Scientist: How does a small protein grip an exposed strand edge, which needs backbone hydrogen bonds, together with neighboring aromatic rings and charged loops? That is the problem posed by this site on D-aminoacyl-tRNA deacylase.

The target sequence is: MRALVQRVARASVRVDGETVGEIGAGLLVLLGVTHGDGEREALRLAEKVRALRVFPDADGRMNEPLGPRREVLCISQFTLYGDARKGTRPSYVAAAPPDVAAPLYERVCELLDARRGVFGAHMEVELVNDGPVTLLVEVAPQ

The starting minibinder, 79 residues long, is: MASDLFGGWTLIKQTYREGGKERRLKQVLLSAPADEDRPALPAVVSQLEDSDELVASFNGKRFPLTPEEEAFVREILAR

This is the structural model for those sequences.
Amino acid sequence: MRALVQRVARASVRVDGETVGEIGAGLLVLLGVTHGDGEREALRLAEKVRALRVFPDADGRMNEPLGPRREVLCISQFTLYGDARKGTRPSYVAAAPPDVAAPLYERVCELLDARRGVFGAHMEVELVNDGPVTLLVEVAPQ
Amino acid sequence: MASDLFGGWTLIKQTYREGGKERRLKQVLLSAPADEDRPALPAVVSQLEDSDELVASFNGKRFPLTPEEEAFVREILAR
């Protein structure tokens, strides 16, 4: 399971012109699910995301994890399992099918108390970067 | 299904600060795969500011766009 994590001043997601999720200061999380991912990988990924020390402390150093005043917006992004090492186009064979990925996406959103996009929909995401701070977090399936 | 040429997509509009100036980046990603008979877009197609140049890239590797792919992506970027 992979998460691309961006620190934001704000972010929102629209589907069919309507806002379906919106946050102020916090994290935008793009989630990818691979074959063999389950409840354990969802729990561990959420744990890693919540433990990221990417927020300033009293001295302005990035020493603080996700706090109670900061929110998460989580959207599904299967292309995090793209493999561009071979050929002239990325391969997405490592991405789990929608019937496996969608429940695990919803589970991670629950564990992060996240605002959500719509799985597999056409989405318009708008964000203001806070940094930039961008990190890739991974939990390999058992 | 024959109706989905490139699958589901996500348009990301980012604002960030660089050298005290506000910068904008637009990106198009796939949110669902295209069908087996149609090529998927390259993983990420980026437009910096109002540039006419599109950059299709994944993990630092650059990919060419077909005219069909470019027209489709430009339609999304205009939203």
């Amino acid at each position: 399971m992979r998460a691309l994590v961006q620190r934001v001043a704000r972010a929102s997601v629209r589907v069919d012109g309507e806002t379906v999720g919106e946050i102020g200061a916090g994290l935008l999380v793009l989630l990818g699910v691979t074959h063999g991912d389950g409840e354990r990988e969802a729990l561990r990924l959420a744990e890693k995301v919540r433990a990221l020390r990417v927020f300033p402390d009293a001295d302005g150093r990035m020493n603080e994890p996700l706090g109670p005043r900061r929110e998460v917006l989580c959207i599904s992004q299967f292309t995090l399992y793209g493999d561009a090492r071979k050929g002239t186009r990325p391969s997405y064979v490592a991405a789990a099918p929608p019937d496996v990925a969608a429940p695990l996406y919803e589970r991670v959103c629950e564990l992060l108390d996240a605002r959500r996009g719509v799985f597999g929909a056409h989405m318009e995401v708008e964000l203001v970067n806070d940094g930039p701070v961008t990190l890739l977090v991974e939990v390999a399936p058992q | 299904m024959a109706s989905d040429l490139f699958g589901g997509w996500t348009l990301i509009k980012q604002t960030y600060r660089e050298g005290g100036k506000e910068r904008r980046l637009k990106q198009v990603l796939l949110s669902a795969p295209a069908d087996e008979d149609r090529p998927a877009l390259p993983a990420v197609v980026s437009q910096l500011e109002d540039s006419d140049e599109l950059v299709a890239s994944f993990n630092g590797k650059r990919f060419p766009l077909t005219p069909e792919e470019e027209a489709f992506v430009r339609e999304i970027l205009a939203r």

Colleague: Every structure and binding outcome here comes from computation, not measurement. At the start, binder strand 1, from W9 to T15, pairs with the target's M123 to N129. Binder L30 and P33 rest on target F78, while binder F58 and F63 meet the target loop around A84 and P90.

Scientist: The first round is K61E/E69A. Binder K61 hydrogen-bonds to the backbone of target A84 and G87, and E69 forms a salt bridge with target R89. Would this likely compromise the binder's hold?

Colleague: Yes, the predicted hold weakens. Neither new residue keeps a steady contact, and binder F58 and F63 lose some loop packing. Glutamate cannot donate hydrogen bonds to backbone carbonyls as lysine can, which may contribute.

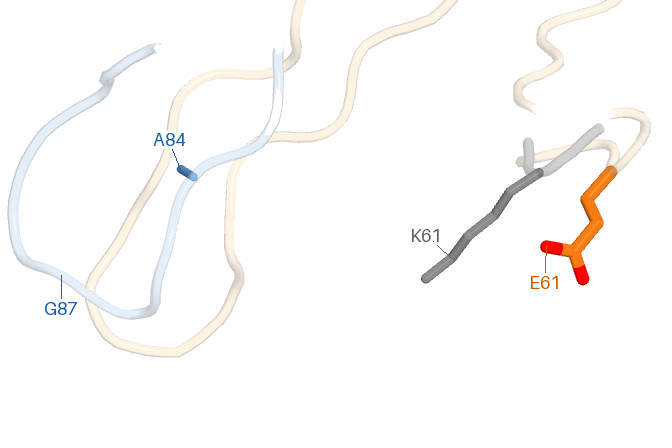
K61E beside target A84 and G87, with the old side chain gray, the new one orange and target residues blue. These views use one predicted model apiece and draw its polar contacts as dashes; the text counts only contacts that most of the models share.

Scientist: Binder L11 pairs with target M123 and V125 and lies against E124; S31 hydrogen-bonds to the backbone of target A121. Would you expect L11F/S31E to help engagement?

Colleague: No, it should hinder it. F11 keeps leucine's contacts, but E31 trades the hydrogen bond for packing on target F78. That site may prefer a small hydrogen-bond donor.

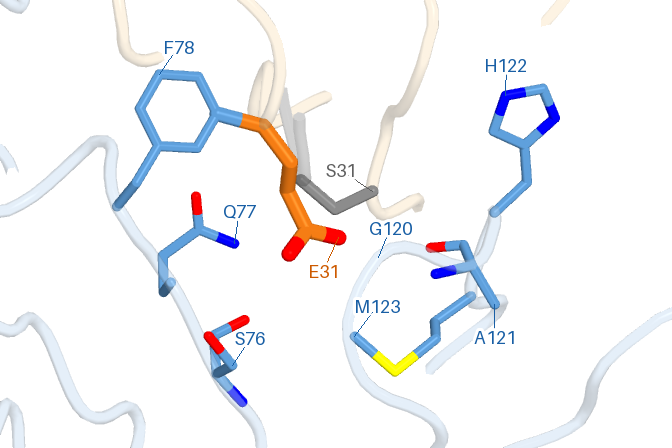
S31E near target F78, G120 and A121.

Scientist: Binder L30 contacts target Q77 and F78, L41 grazes Y92, and F63 covers A84 and T88 to P90. What does L30I/L41Q/F63S do to affinity?

Colleague: It reduces predicted affinity, and the binder shifts. I30 only brushes target T79, Q41 still grazes Y92, and S63 has no stable partner. Losing two nonpolar contact patches is a plausible cause.

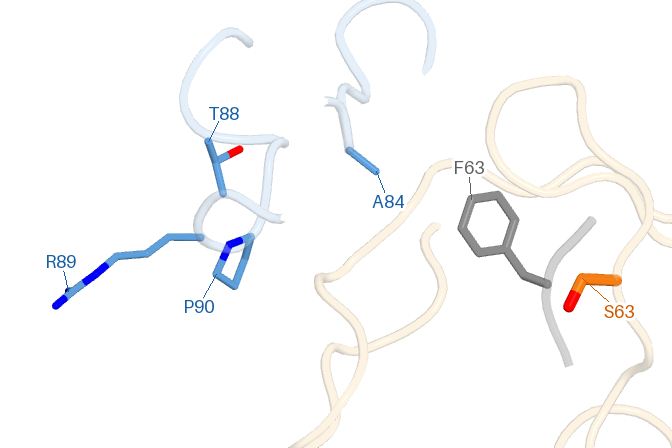
F63S beside target A84, T88, R89 and P90.

Scientist: Binder P39 just reaches target R89, the salt-bridge partner of E69. Claim: P39R/E69A binds about as well as the best design so far, still the starting one. True or false?

Colleague: False; it is predicted to bind worse. The bridge disappears, R39 lies against target R89, and binder L30 loses Q77 and F78. Removing an acid while bringing two arginines together may be unfavorable.

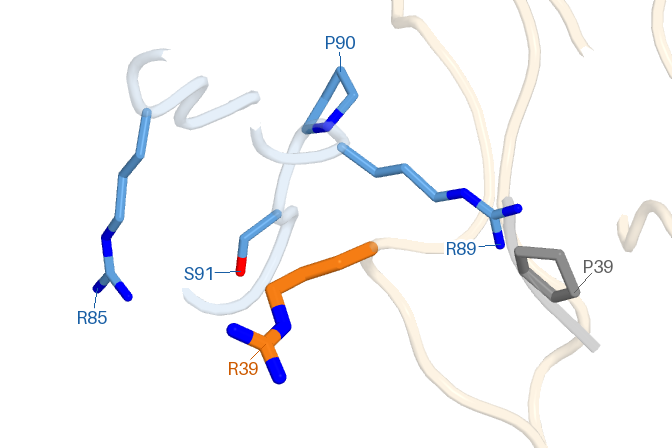
P39R near target R89 and P90, with the old binder laid onto the new pose.

Scientist: Binder G8 skims target G120 and H122, and F58 sits on G82, A84 and P90. Is G8A/F58V an upgrade or a downgrade?

Colleague: A predicted upgrade, and it becomes the best design so far. A8 packs against target A121, while V58 keeps all three of phenylalanine's partners. Binder K61 also settles against A84. The added methyl may fill a gap, or valine may let the loop fit more snugly; their effects cannot be separated.

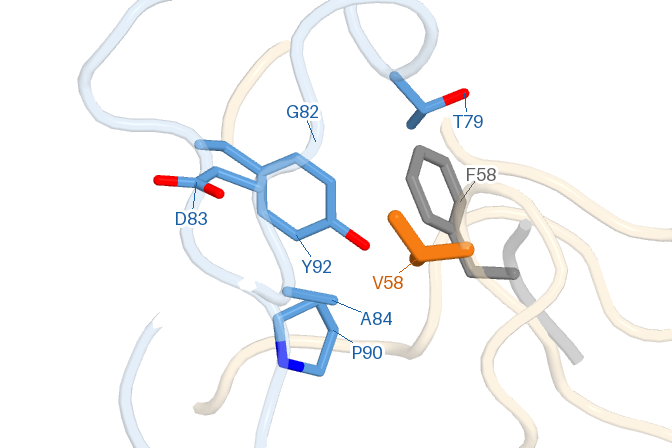
F58V against target G82, A84 and P90.

Scientist: Binder K13 pairs with target V125 and L127, touches E126 and sits near the like-charged R14. K61 holds A84 and G87. Would K13R/K61L likely loosen the grip?

Colleague: Unlikely; the predicted grip stays about the same, so neither is kept. R13 preserves the pairing and adds a salt bridge to target E124, while L61 loses the loop. Gain and loss may cancel.

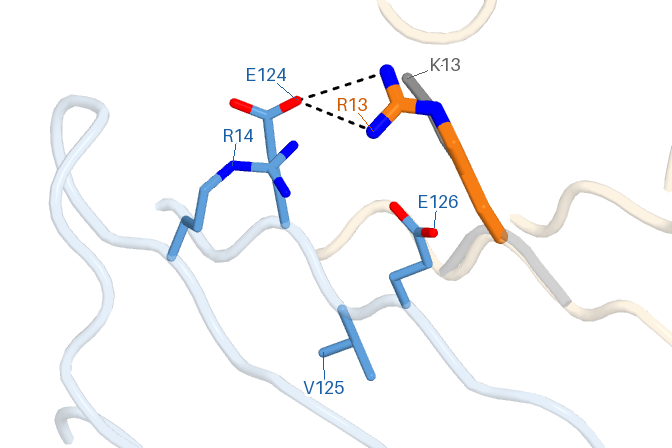
K13R near target R14, E124, V125 and E126.

Scientist: Binder L30 still contacts target Q77 and F78, and the backbone of L41 now hydrogen-bonds to Y92. Should L30Q/L41V help engagement?

Colleague: No, modelled engagement seems unaffected. Q30 keeps both contacts, suggesting that glutamine's methylenes can stand in for leucine against the ring. V41 gives up its hydrogen bond at no evident net cost.

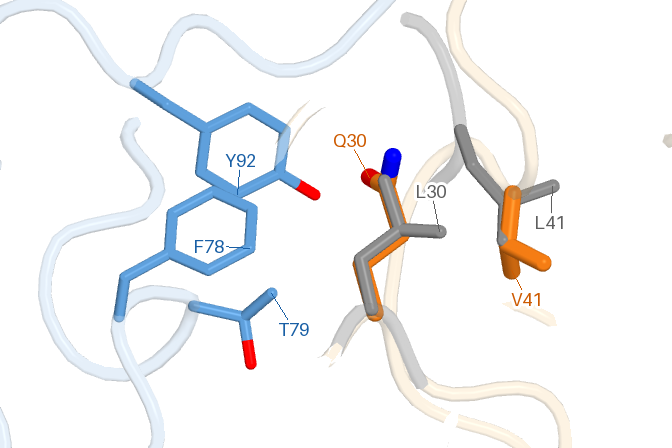
L30Q and L41V near target F78, T79 and Y92.

Scientist: Binder K13 lies along target V125 to L127, and A40 touches Y92. How does K13Q/A40I affect affinity?

Colleague: It leaves predicted affinity about where it is. Q13 keeps the backbone pairing without lysine's charge or its E126 contact, and I40 still touches Y92. The backbone probably does the main work at binder position 13.

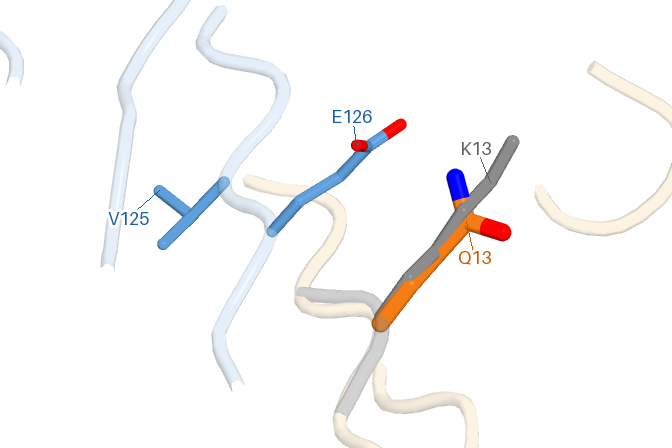
Position 13 with K13Q, beside target V125 and E126.

Scientist: Binder L41 bonds to target Y92, and E69 to R89. True or false: L41F/E69I binds about as well as the best design so far?

Colleague: True, in the predictions. Neither new residue makes a lasting contact, though binder A8, T10 and L11 gain some. So the R89 salt bridge seems dispensable here, and its loss may not explain the two E69A results.

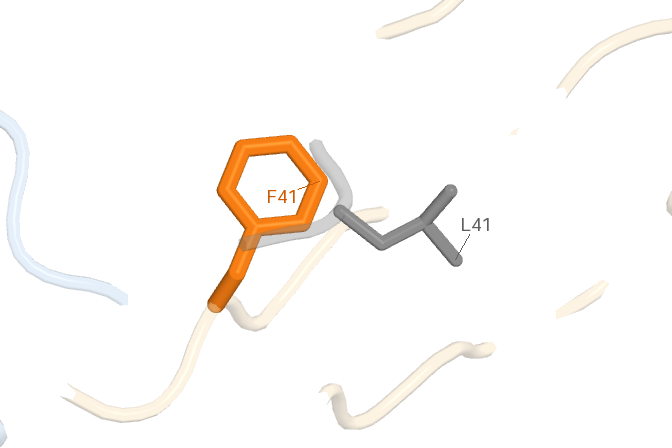
L41F with the old binder laid onto the new pose and no target residue close enough to draw.

Scientist: Binder S3 barely reaches target H122, while L30 meets Q77 and F78. Is S3D/L30F an upgrade or a downgrade?

Colleague: A predicted downgrade. D3 has no steady partner, and F30 stays on F78 but loses the backbone hydrogen bond to Q77. The ring may fit awkwardly, although the aspartate could also be responsible.

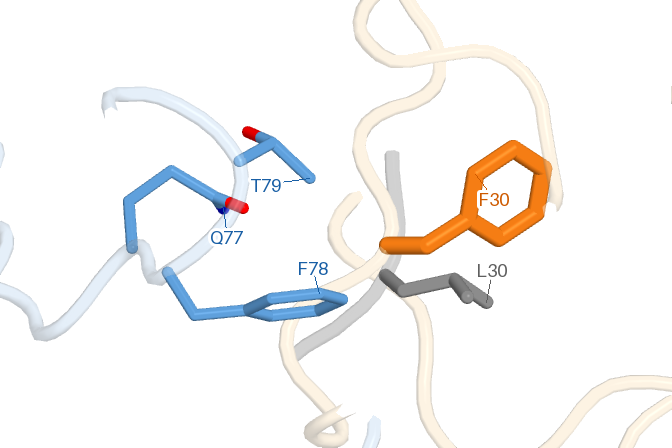
L30F beside target Q77, F78 and T79.

Scientist: Binder L11 pairs with target M123 and V125, and T15 with L127 and N129. Would L11H/T15D likely compromise the hold?

Colleague: Yes, the predicted hold is far weaker. The binder cannot be placed reliably, so there are no new contacts to interpret. Aspartate is a poor strand former and may disrupt the pairing, but histidine could share the blame.

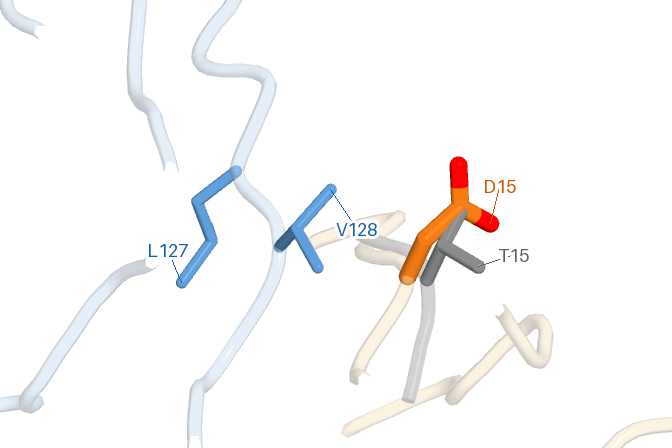
T15D near target L127 and V128.

Scientist: Binder P42 rests on target R89, and the binder's R79 forms a salt bridge with target E124. Would you expect P42V/R79L to help?

Colleague: No, it should hinder engagement. V42 touches target T79, G82, S91 and Y92, but L79 cannot form the bridge, and binder L30 and S31 lose their earlier contacts. The new packing apparently fails to repay those losses.

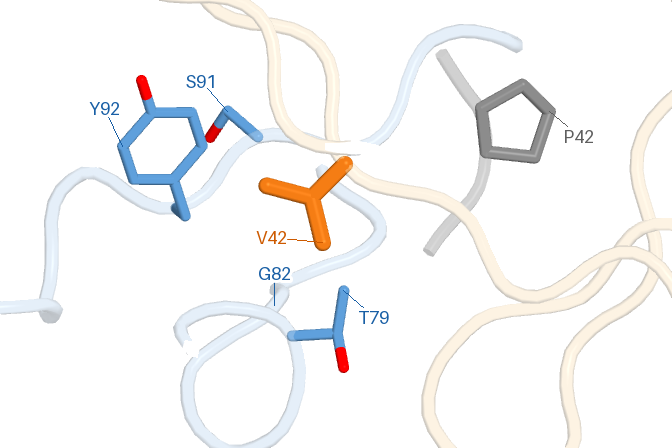
P42V near target T79, G82, S91 and Y92, with the old binder laid onto the new pose.

Scientist: Binder L30 contacts target Q77 and F78, D37 has no steady partner, and F63 spans A84 and T88 to P90. What does L30P/D37E/F63V do to affinity?

Colleague: It raises predicted affinity, and all three join the best design so far. P30 lies on target F78 and T79, E37 stays unengaged, and V63 touches only P90. Binder P42 gains a backbone hydrogen bond to Y92, and N59 bonds to the backbone of L80. Compact nonpolar side chains may let this face reseat. Since P30 also lacks the Q77 bond, that bond is evidently not required.

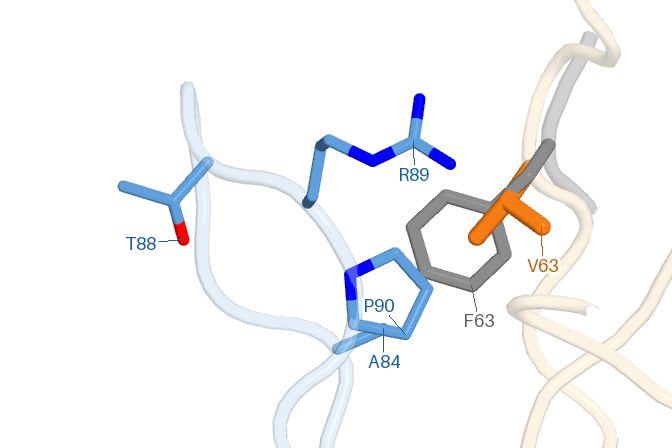
F63V beside target A84, T88, R89 and P90.

Scientist: Binder S31 meets target G120 and A121, P33 touches F78 and P98, and P42 contacts R89, P90 and Y92. Claim: S31L/P33Q/P42V binds about as well as the best design so far. True or false?

Colleague: False; it is predicted to bind far worse. L31 loses the A121 hydrogen bond and only skims its neighbors. Q33 keeps F78 and trades P98 for a bond to the Y92 backbone, while V42 retains proline's contacts. As with S31E, replacing the small hydroxyl side chain may hurt, though losing two prolines could also loosen the binder's loops.

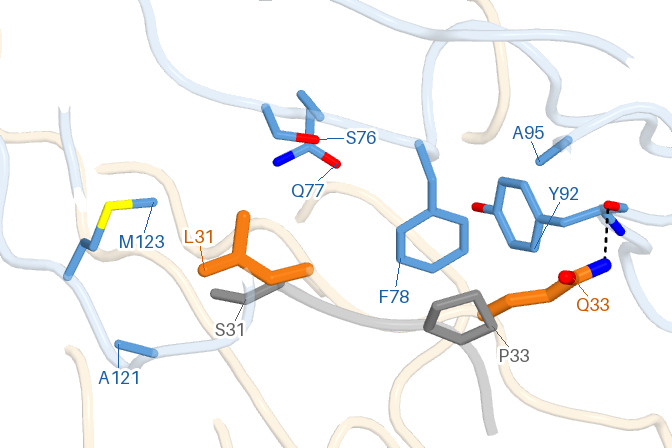
S31L and P33Q near target F78, Y92 and A121.

Scientist: Binder L29 leans on target Q77, while P42 touches R89 and P90 and hydrogen-bonds to Y92. Is L29A/P42G an upgrade or a downgrade?

Colleague: A predicted upgrade, and both are carried forward. A29 hardly reaches Q77, G42 keeps only the Y92 bond, and binder V44 now packs against target T79. Less bulk may allow a closer fit, though the contacts alone do not settle it.

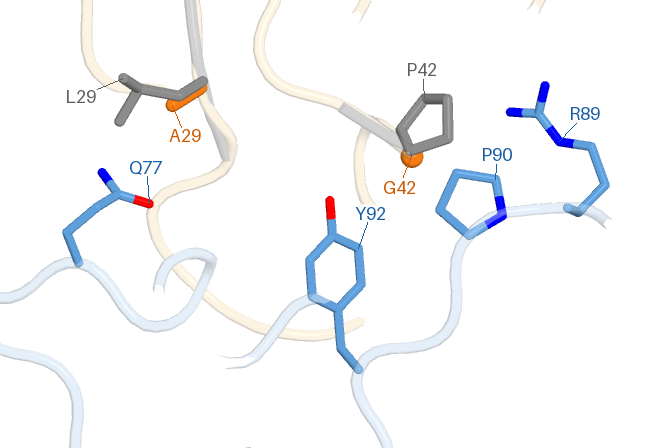
P42G and L29A near target Q77, R89, P90 and Y92.

Scientist: Binder G7 brushes target H122, and K13 pairs with V125 and L127 while touching E126. Would G7E/K13H likely weaken the hold?

Colleague: Yes, greatly, in the predictions. Both new residues keep the old contacts, so those do not explain it. Elsewhere, binder W9 and R79 lose target E124, and V44 loses T79. Glycine may allow a backbone shape that glutamate resists, but histidine is not ruled out.

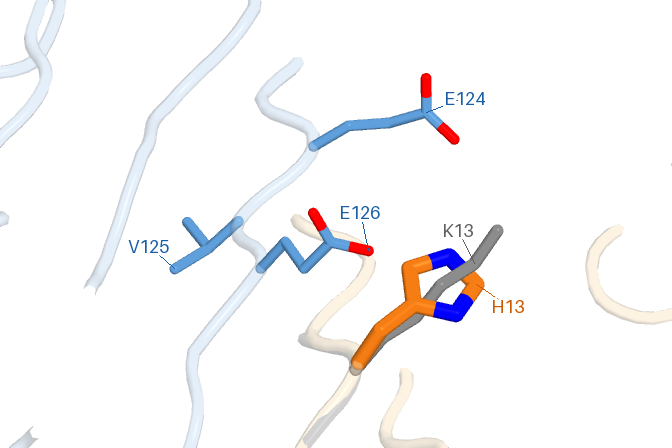
K13H beside target E124, V125 and E126.

Scientist: Which design comes out best overall?

Colleague: The one carrying G8A/L29A/L30P/D37E/P42G/F58V/F63V. It is predicted to bind far better than the start, with a confidently modelled interface.

Its sequence is: MASDLFGAWTLIKQTYREGGKERRLKQVAPSAPADEERPALGAVVSQLEDSDELVASVNGKRVPLTPEEEAFVREILAR

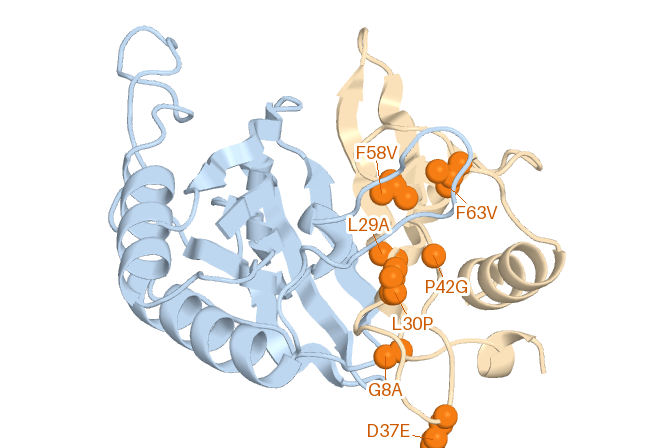
The final complex, with the target pale blue, the binder pale orange and side chains that differ from the start as orange spheres.

Scientist: What does this target want from a binder?

Colleague: The predictions favor an intact strand at binder positions 9 to 15, paired with target M123 to N129. Along it, W9 meets target H122, Q14 hydrogen-bonds to Q6 and N129, and position 13 accepts lysine, arginine or glutamine. Binder R79 supplies a positive charge opposite target E124.

Elsewhere they favor compact side chains: alanine at binder 8 and serine at 31 against target A121, prolines at 30 and 33 on F78, valines at 58 and 63 on P90, and little bulk at 29 and 42. Binder N59 and K61 offer hydrogen bonds to the target's loop backbone.

They argue against larger residues at binder 31, serine at 63, acids at 7, 15 or 61, and losing R79. Because every round combines substitutions, each single-position preference remains an inference.